Reading a minibinder interface on a CIA30 family protein

The binder covers a patch of β-strands, flanking loops and a short helical stretch on its target, a CIA30 family protein from the PVC group of bacteria. This surface mixes charged side chains with exposed nonpolar ones. All structures and binding outcomes here are computed, not measured.

Target sequence, possibly one domain of the protein: MRIYLVLALGMAAIGCATGKPLSSEESSPVRNRTLYQFTQKSGTLGWSIEDDVVMGGRSQGRLFINEAGNAVFSGRISLANDGGFSSVQADLPSIEVNNYQAVKLGLKGDGKRYQLRVDAQPDAYHSYACDFQTRGDWEVITIPFEDLQAIRHGDLLDLPNYPGQTLARLQILIGNTREETFQLEIDKIWLE

Starting binder, 63 residues in three helices: MEPPMTLEEARRYYRHIRDTGQFDVEHALEILERMRRSLPENNPEFREYYERFKETLEELLRR

The two are predicted to dock like this:
């Protein structure tokens, strides 16, 4: 069992909030922690599209909230100009995640393959990635921390998998080396 | 061309090439040159993103 659980709780969340209510965030370690619950009120706040157009590609992704209050990541992948991906991402205030073992996504896909990426620190040298297949129906995708492999510019690295101590960024990416349209509807992202 | 690249732009370009390694070569070289022209004398964060982007791009171009 990791001693880091105690240090993590005392640092991330309260430090950003000044630590003034030292014990107001004093809750028991939670087995589940919601990262994002999309609603019509929340909008897509904190999330942004990151497409291959930044470096000359022509893919077009969009992110919006539908009438059910779910986030919809949808668009078209183009292989033009050495592109071939679309993604959405959100920065986090480097939260401590020692009490959890997996990222969970409540989503409805389109039968296509997507990739979850996480960063342990802001702008780290590498990210951690795991592909997940979708079925076209509502499902809960579970991505254990131990399955997240170190990745840099699309290449898997011979380094340990995600250690599960801090989380600074989430990214969902589609890049299957083909021209396609896609649609991924997301209700909730949480840790367990 | 005219306005200097901001720190947030440089961070975004570095993060993008780190994440994907996918780029149009001419576009990436134009970005690198714009970063170089935008180097402020007293902003070590911007310089760090420039160096990281440059090194990553050079690594990818040798493959």
């Amino acid at each position: 069992m990791r001693i880091y659980l105690v240090l993590a709780l005392g640092m991330a969340a309260i430090g950003c909030a000044t630590g003034k209510p030292l014990s107001s965030e004093e809750s028991s370690p939670v087995r589940n922690r919601t990262l994002y619950q999309f609603t019509q009120k929340s909008g897509t706040l904190g999330w942004s599209i990151e497409d291959d157009v930044v470096m000359g590609g022509r893919s077009q992704g969009r992110l919006f909230i539908n009438e059910a209050g779910n986030a919809v990541f949808s668009g078209r992948i183009s292989l033009a100009n050495d592109g071939g991906f679309s993604s959405v991402q959100a920065d986090l205030p480097s939260i401590e995640v020692n009490n959890y073992q997996a990222v969970k996504l409540g989503l409805k896909g389109d039968g296509k393959r997507y990739q979850l990426r996480v960063d342990a620190q802001p702008d780290a040298y590498h990210s951690y990635a795991c592909d997940f297949q979708t079925r076209g129906d509502w499902e809960v995708i579970t991505i254990p921390f131990e399955d997240l492999q170190a990745i840099r510019h699309g290449d898997l690295l011979d380094l340990p998998n995600y250690p599960g101590q801090t989380l600074a960024r989430l990214q969902i990416l589609i890049g299957n080396t083909r021209e396609e349209t896609f649609q991924l509807e997301i209700d909730k992202i949480w840790l367990e | 061309m005219e306005p200097p690249m901001t720190l947030e732009e440089a961070r975004r370009y570095y993060r993008h090439i780190r994440d994907t390694g996918q780029f149009d070569v001419e576009h990436a070289l134009e970005i690198l040159e714009r970063m170089r022209r935008s180097l402020p004398e007293n902003n070590p964060e911007f310089r760090e993103y420039y160096e990281r982007f440059k090194e990553t791009l050079e690594e990818l171009l040798r493959r």

Helix 1 of the binder faces the target's strands and charged residues such as E50, D91 and R169. The following loop and helix 2 gather around the target's M55, while helix 3 reaches the target's D123, R152 and H153. Each variant edits the baseline, the best binder so far.

Variant 1. Following R18K in helix 1 and H27F in helix 2, the complex is predicted to be about equally stable. K18 keeps the arginine's hydrogen bonds to the target's A124 and H153 backbone but loses the D119 salt bridge and Y125 packing. F27 still touches the target's M55, though no longer G56. These losses appear affordable, and the baseline stays.

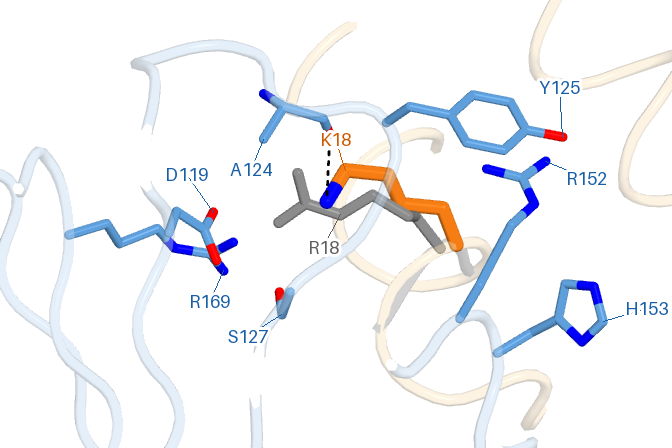
R18K near the target's D119, A124, Y125 and H153, with the old side chain gray, the new one orange and target residues blue. Throughout, dashed lines are the polar contacts of just the one model drawn; the discussion ignores those that don't recur across predictions.

Variant 2. With Q22M, in the loop after helix 1, the modelled interface is likely far worse than the baseline's. Q22 rests against the target's F85, but the variant has no reliable docked position. Methionine ordinarily suits an aromatic neighbor, so the contacts leave this unexplained. The edit is dropped.

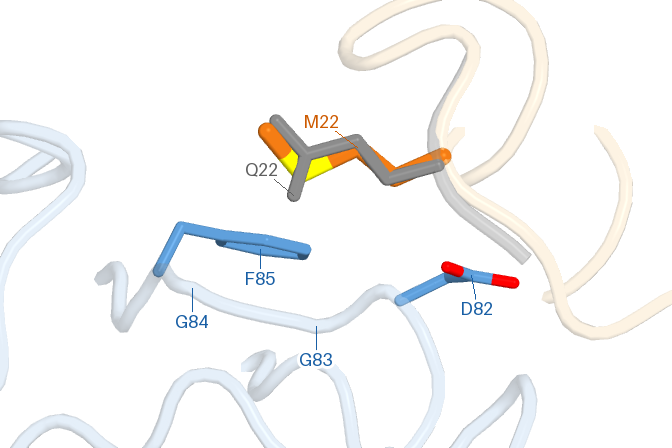
Q22M beside the target's loop from D82 to F85.

Variant 3. If R18K alone is built in, the target is expected to find the binder an essentially unchanged partner. Lysine keeps the backbone hydrogen bonds and lies against the target's A124 and Y125. The salt bridge to the target's D119 again disappears, suggesting that it adds little. The baseline keeps R18.

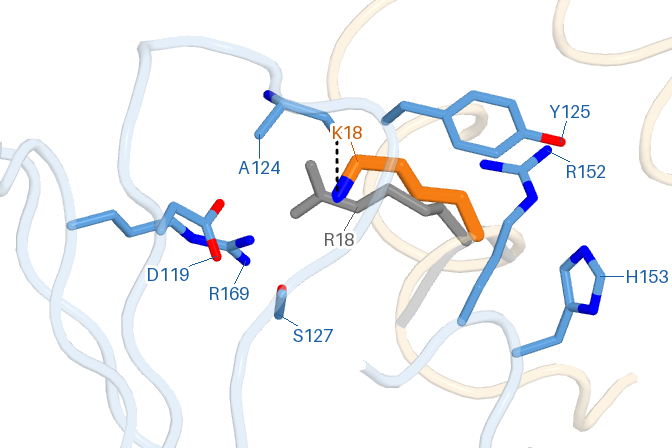
R18K among the target's D119, A124, Y125 and H153.

Variant 4. The binder bearing H16Q and I17D, both in helix 1, is predicted to engage the target far less tightly. H16 hydrogen-bonds to the target's E50 and nestles against D52, V54, M55 and F85, while I17 only grazes the target's M55 and H153. The variant cannot be placed with confidence. Losing the ring or putting a charge near nonpolar surface could each be responsible. Neither edit is kept.

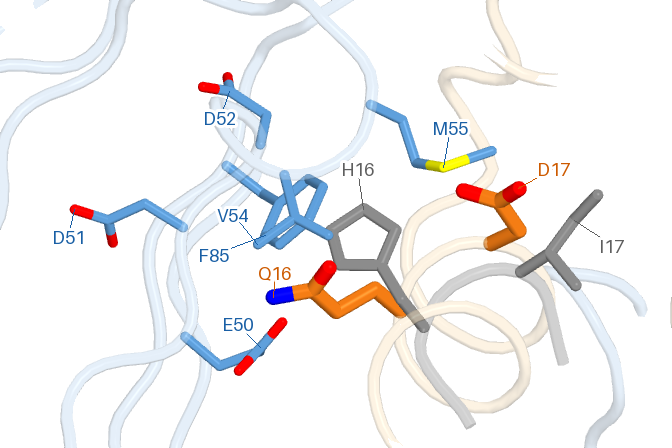
H16Q and I17D near the target's E50, V54, M55 and F85, with the variant laid onto the earlier design's pose.

Variant 5. G21L, just past helix 1, sharply worsens predicted affinity. G21 only brushes the target's H153, yet with leucine no dependable binding mode emerges. Glycine fits tight spaces and allows backbone angles that other residues resist, and either property may matter here. G21 stays.

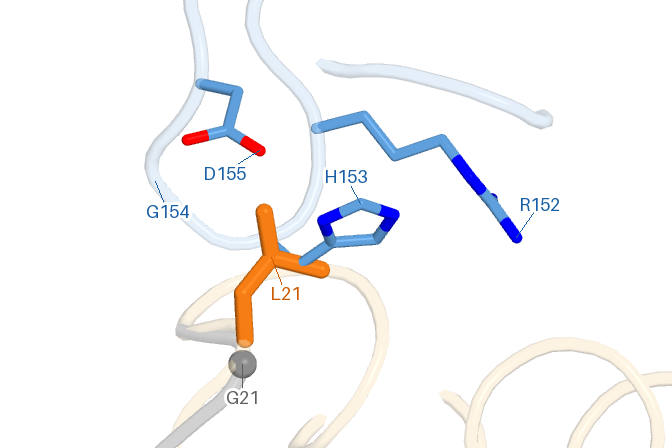
G21L near the target's R152 to D155, with the variant laid onto the earlier design's pose.

Variant 6. In the D19Y, H27M, R63W variant, computed recognition of the target is far poorer. In the baseline, D19 in helix 1 pairs with the target's R169 and makes a backbone hydrogen bond with R117. H27 touches the target's M55 and G56, and the terminal R63 pairs with the target's D155. Removing these charge pairs may contribute, but the variant's placement is too uncertain to tell. All three edits are discarded.

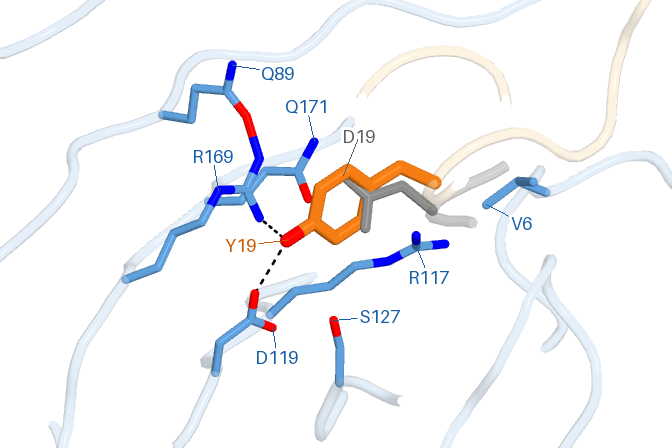
D19Y near the target's R117, R169 and Q171.

Variant 7. Following D19L and the helix 3 edit L60Y, the complex is modelled as about equally stable. L19 leaves the target's R169 and R117 for M55 and F85, which suit a nonpolar side chain. Y60 trades contact with the target's H153 for L156 and a hydrogen bond to the G154 backbone. The binder docks differently, so this tie says little about leucine in the original arrangement. The baseline stays.

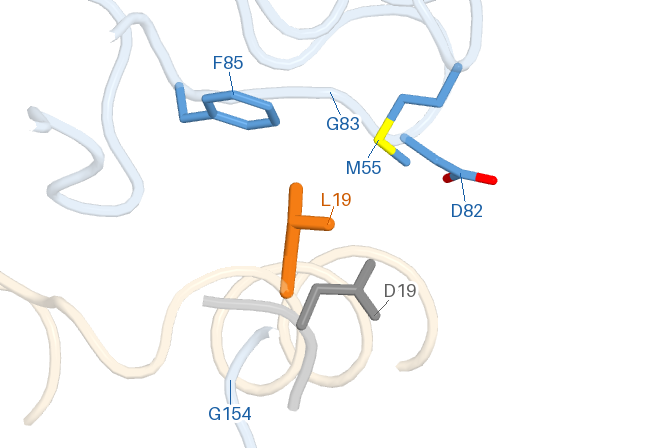
D19L near the target's M55, F85 and G154, with the old binder laid onto the new pose.

Variant 8. With T56S in helix 3, the predicted interface is likely far better than the baseline's. Serine keeps threonine's hydrogen bond to the target's R152 and now also touches and hydrogen-bonds to H153. The binder's R18 gains a hydrogen bond to the target's S127. Removing a methyl group plausibly lets the hydroxyl settle closer to the target's loop. This becomes the baseline.

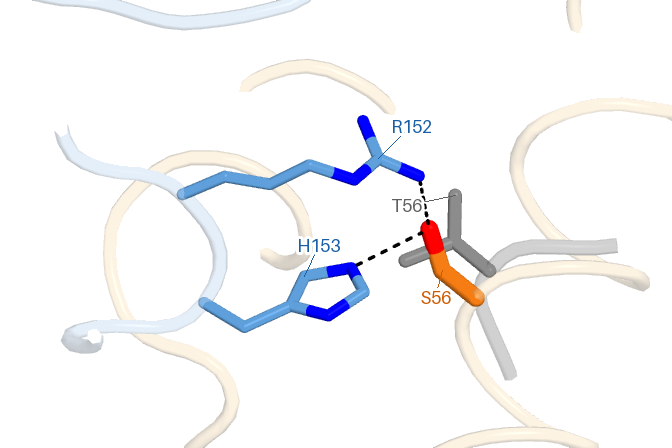
T56S beside the target's R152 and H153.

Variant 9. If Q22M and D24N are built into the binder's first loop, the target is expected to find it a tighter partner. M22 extends glutamine's contact with the target's F85 to G83 and G84, where a flexible nonpolar chain can lie flat. N24 keeps the backbone hydrogen bond to the target's M55 but loses contact with N81, and the binder's E59 gains a salt bridge to the target's R152. Since Q22M fared badly in variant 2, its effect seems to depend on N24, S56 or both. Both edits join the baseline.

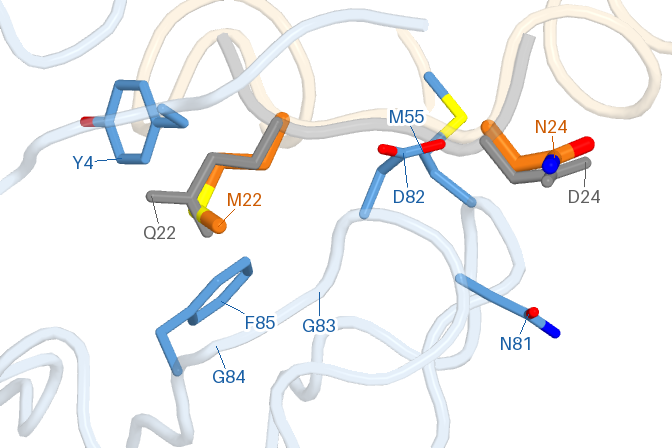
Q22M and D24N near the target's M55, N81 and G83 to F85.

Variant 10. The binder bearing D19Y and the loop edit F23K is predicted to engage the target much less tightly. The edits remove the charge that pairs with the target's R169 and the ring that rests on the target's M55, and no convincing complex results. Tyrosine at 19 has now accompanied two large setbacks, though never alone. The baseline stands.

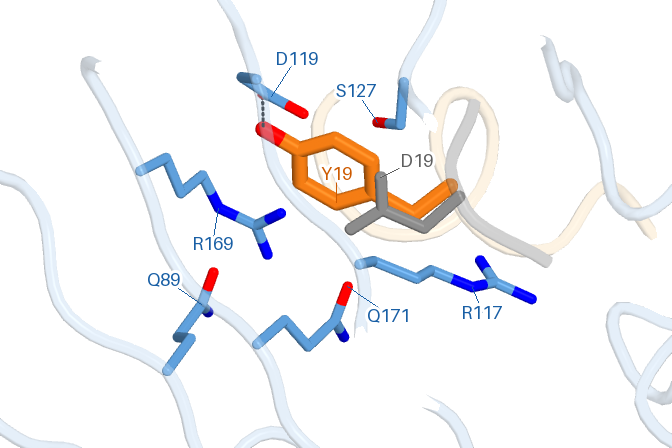
D19Y near the target's R117, S127 and R169.

Variant 11. R18E, V25A and L60Y together greatly worsen predicted affinity. E18 forms a salt bridge with the target's R152 but gives up arginine's contacts with D119, A124, Y125 and S127. Y60 loses the target's H153, and position 25 in helix 2 has no lasting target contact either way. The binder's H16 also lets go of the target's E50. The new charge pair apparently cannot offset the losses, and nothing is kept.

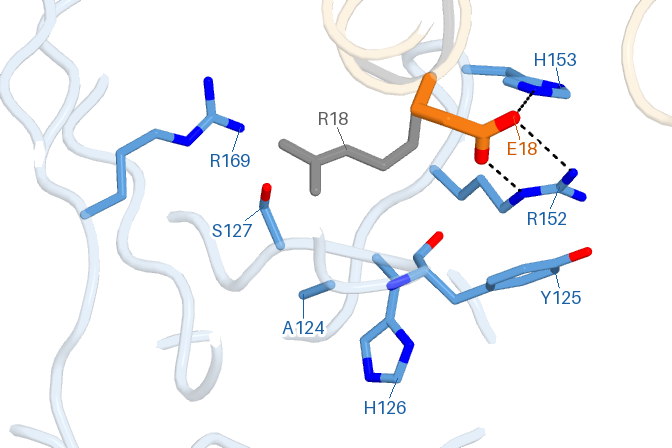
R18E near the target's A124, Y125, S127 and R152.

Variant 12. In the Y14F, T20Y, E55D variant, computed recognition of the target improves. T20, at the end of helix 1, touches only the target's F85, whereas Y20 also reaches E50, Q171 and L173 and hydrogen-bonds to S87 and Q171. A ring tipped with a hydroxyl suits this mixed surface. F14 exchanges a hydrogen bond to the target's A124 backbone for packing on D123, while D55 in helix 3 loses a glancing touch on the target's Y125. Y20 is the likeliest contributor, though it is not isolated. All three edits enter the baseline.

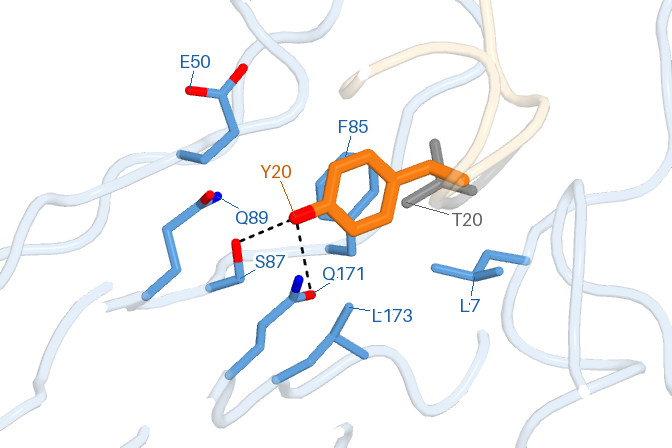
T20Y among the target's E50, F85, S87, Q171 and L173.

Variant 13. Following Y13W in helix 1 and L61R in helix 3, the complex is predicted to be far less stable. Tryptophan touches the target's V54 just as tyrosine does, and position 61 makes no regular target contact before or after. The binder's R12, H27 and R52 lose contacts, hinting at a shift in fit, but the cause is unclear. The baseline stays.

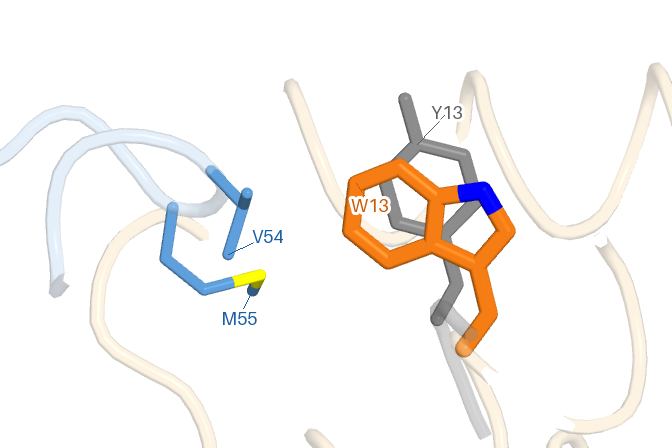
Y13W beside the target's V54 and M55.

Variant 14. With E59R, L61P and R63L at the binder's C-terminal end, the modelled interface is likely far worse. R59 loses glutamate's contact with the target's H153, and L63 exchanges a salt bridge to the target's D155 for a faint touch on D82. P61, like L61, stays off the target, but proline may disturb helix 3. Arginine might also be repelled by the target's R152. None is carried forward.

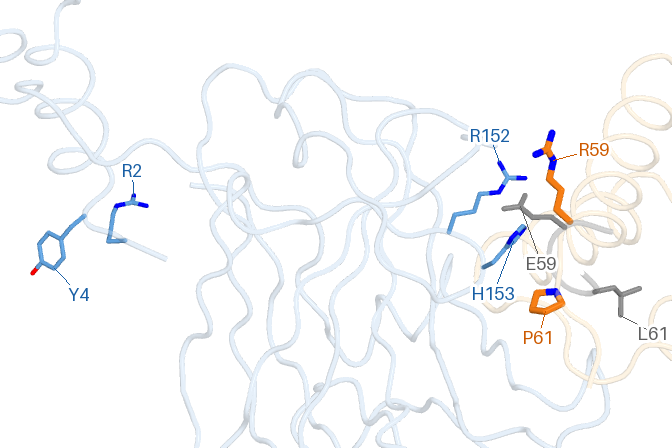
E59R and L61P with the target's R152 and H153.

Variant 15. If H16R, R18E and E59M are built in, the target is expected to find the binder a much looser partner. The edits replace a ring seated among the target's E50, V54, M55 and F85, reverse the charge facing D119, and alter a contact with H153. No trustworthy pose remains. The result echoes variants 4 and 11 without singling out a cause, and the baseline holds.

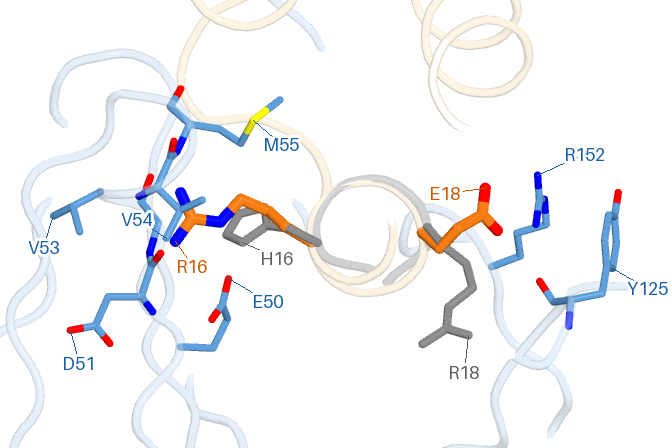
R18E and H16R near the target's E50, M55, Y125 and R152, with the variant laid onto the earlier design's pose.

Variant 16. The binder bearing R15I and D19H is predicted to engage the target far less tightly. R15 pairs with the target's D91 and hydrogen-bonds to Q89, while D19, one helical turn along, pairs with the target's R169. The variant's docking is uncertain, plausibly because this complementary charge pattern is gone. Both edits are dropped.

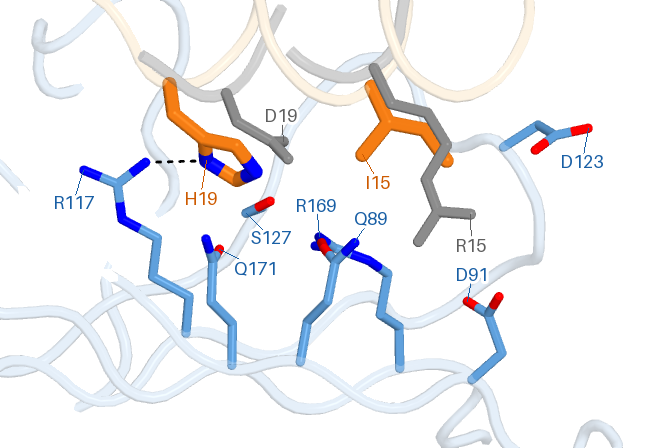
D19H and R15I near the target's Q89, D91, R117 and R169.

Variant 17. F14L, Y20S and V25F together worsen predicted affinity. Of tyrosine's many target partners, the short S20 keeps only F85. L14 loses the target's D123, and F25, like valine, has no consistent target contact. This supports a role for Y20, with the caveat that two other residues also change. The baseline stays.

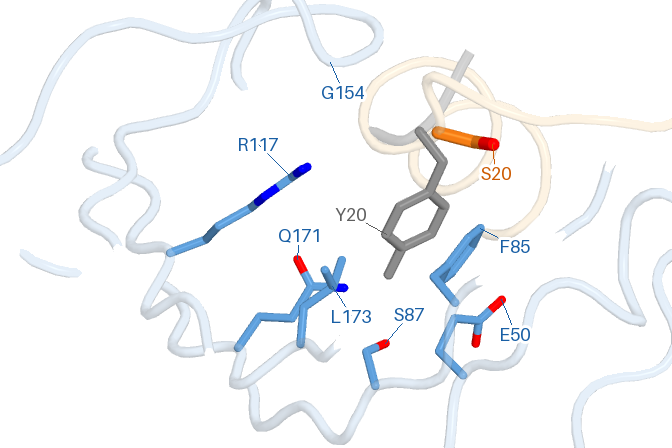
Y20S near the target's F85, S87, Q171 and L173.

Variant 18. In the P44E variant, computed recognition of the target is about equal to the baseline's. Neither side chain at this helix 3 position stays in contact with the target, which probably explains the tolerance. The binder's H27 gains a hydrogen bond to the target's V54 backbone without evident benefit. The edit is not kept.

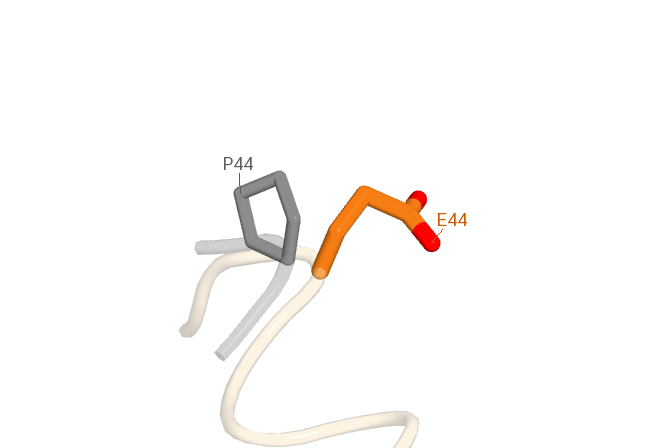
P44E, with no target residue close enough to be drawn.

The best design is variant 12, which carries Y14F, T20Y, Q22M, D24N, E55D and T56S. Its interface is modelled with confidence and predicted to be far better than the starting one.

Final binder: MEPPMTLEEARRYFRHIRDYGMFNVEHALEILERMRRSLPENNPEFREYYERFKDSLEELLRR

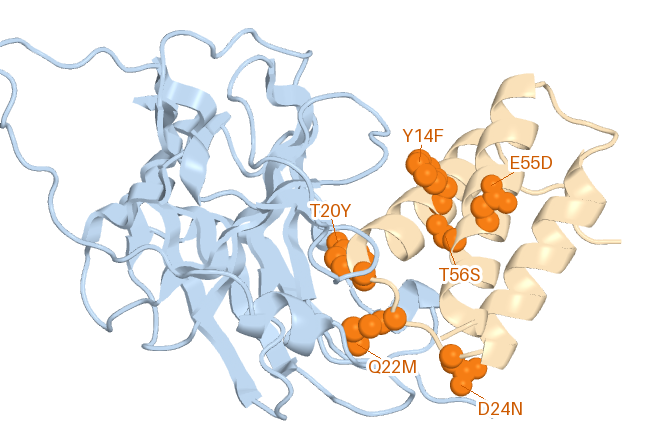
The whole final complex, with the target pale blue, the binder pale orange and side chains that differ from the start as orange spheres.

For this target, the predictions favor a small hydroxyl at binder position 56, facing the target's R152 and H153; this is the only gain traced to a single edit. They also favor tyrosine at 20, spanning the target's F85, S87, Q171 and L173, and methionine at 22 when N24 and S56 accompany it. Glycine is favored at 21.

Evidence from combined edits supports keeping the binder's H16 and F23 against the target's M55 patch, and R15 and D19 opposite the target's D91 and R169. Binder position 18 accepts arginine or lysine. The predictions argue against leucine at 21 and, less directly, against glutamate at 18, tyrosine or histidine at 19, and replacing L61 with arginine or proline.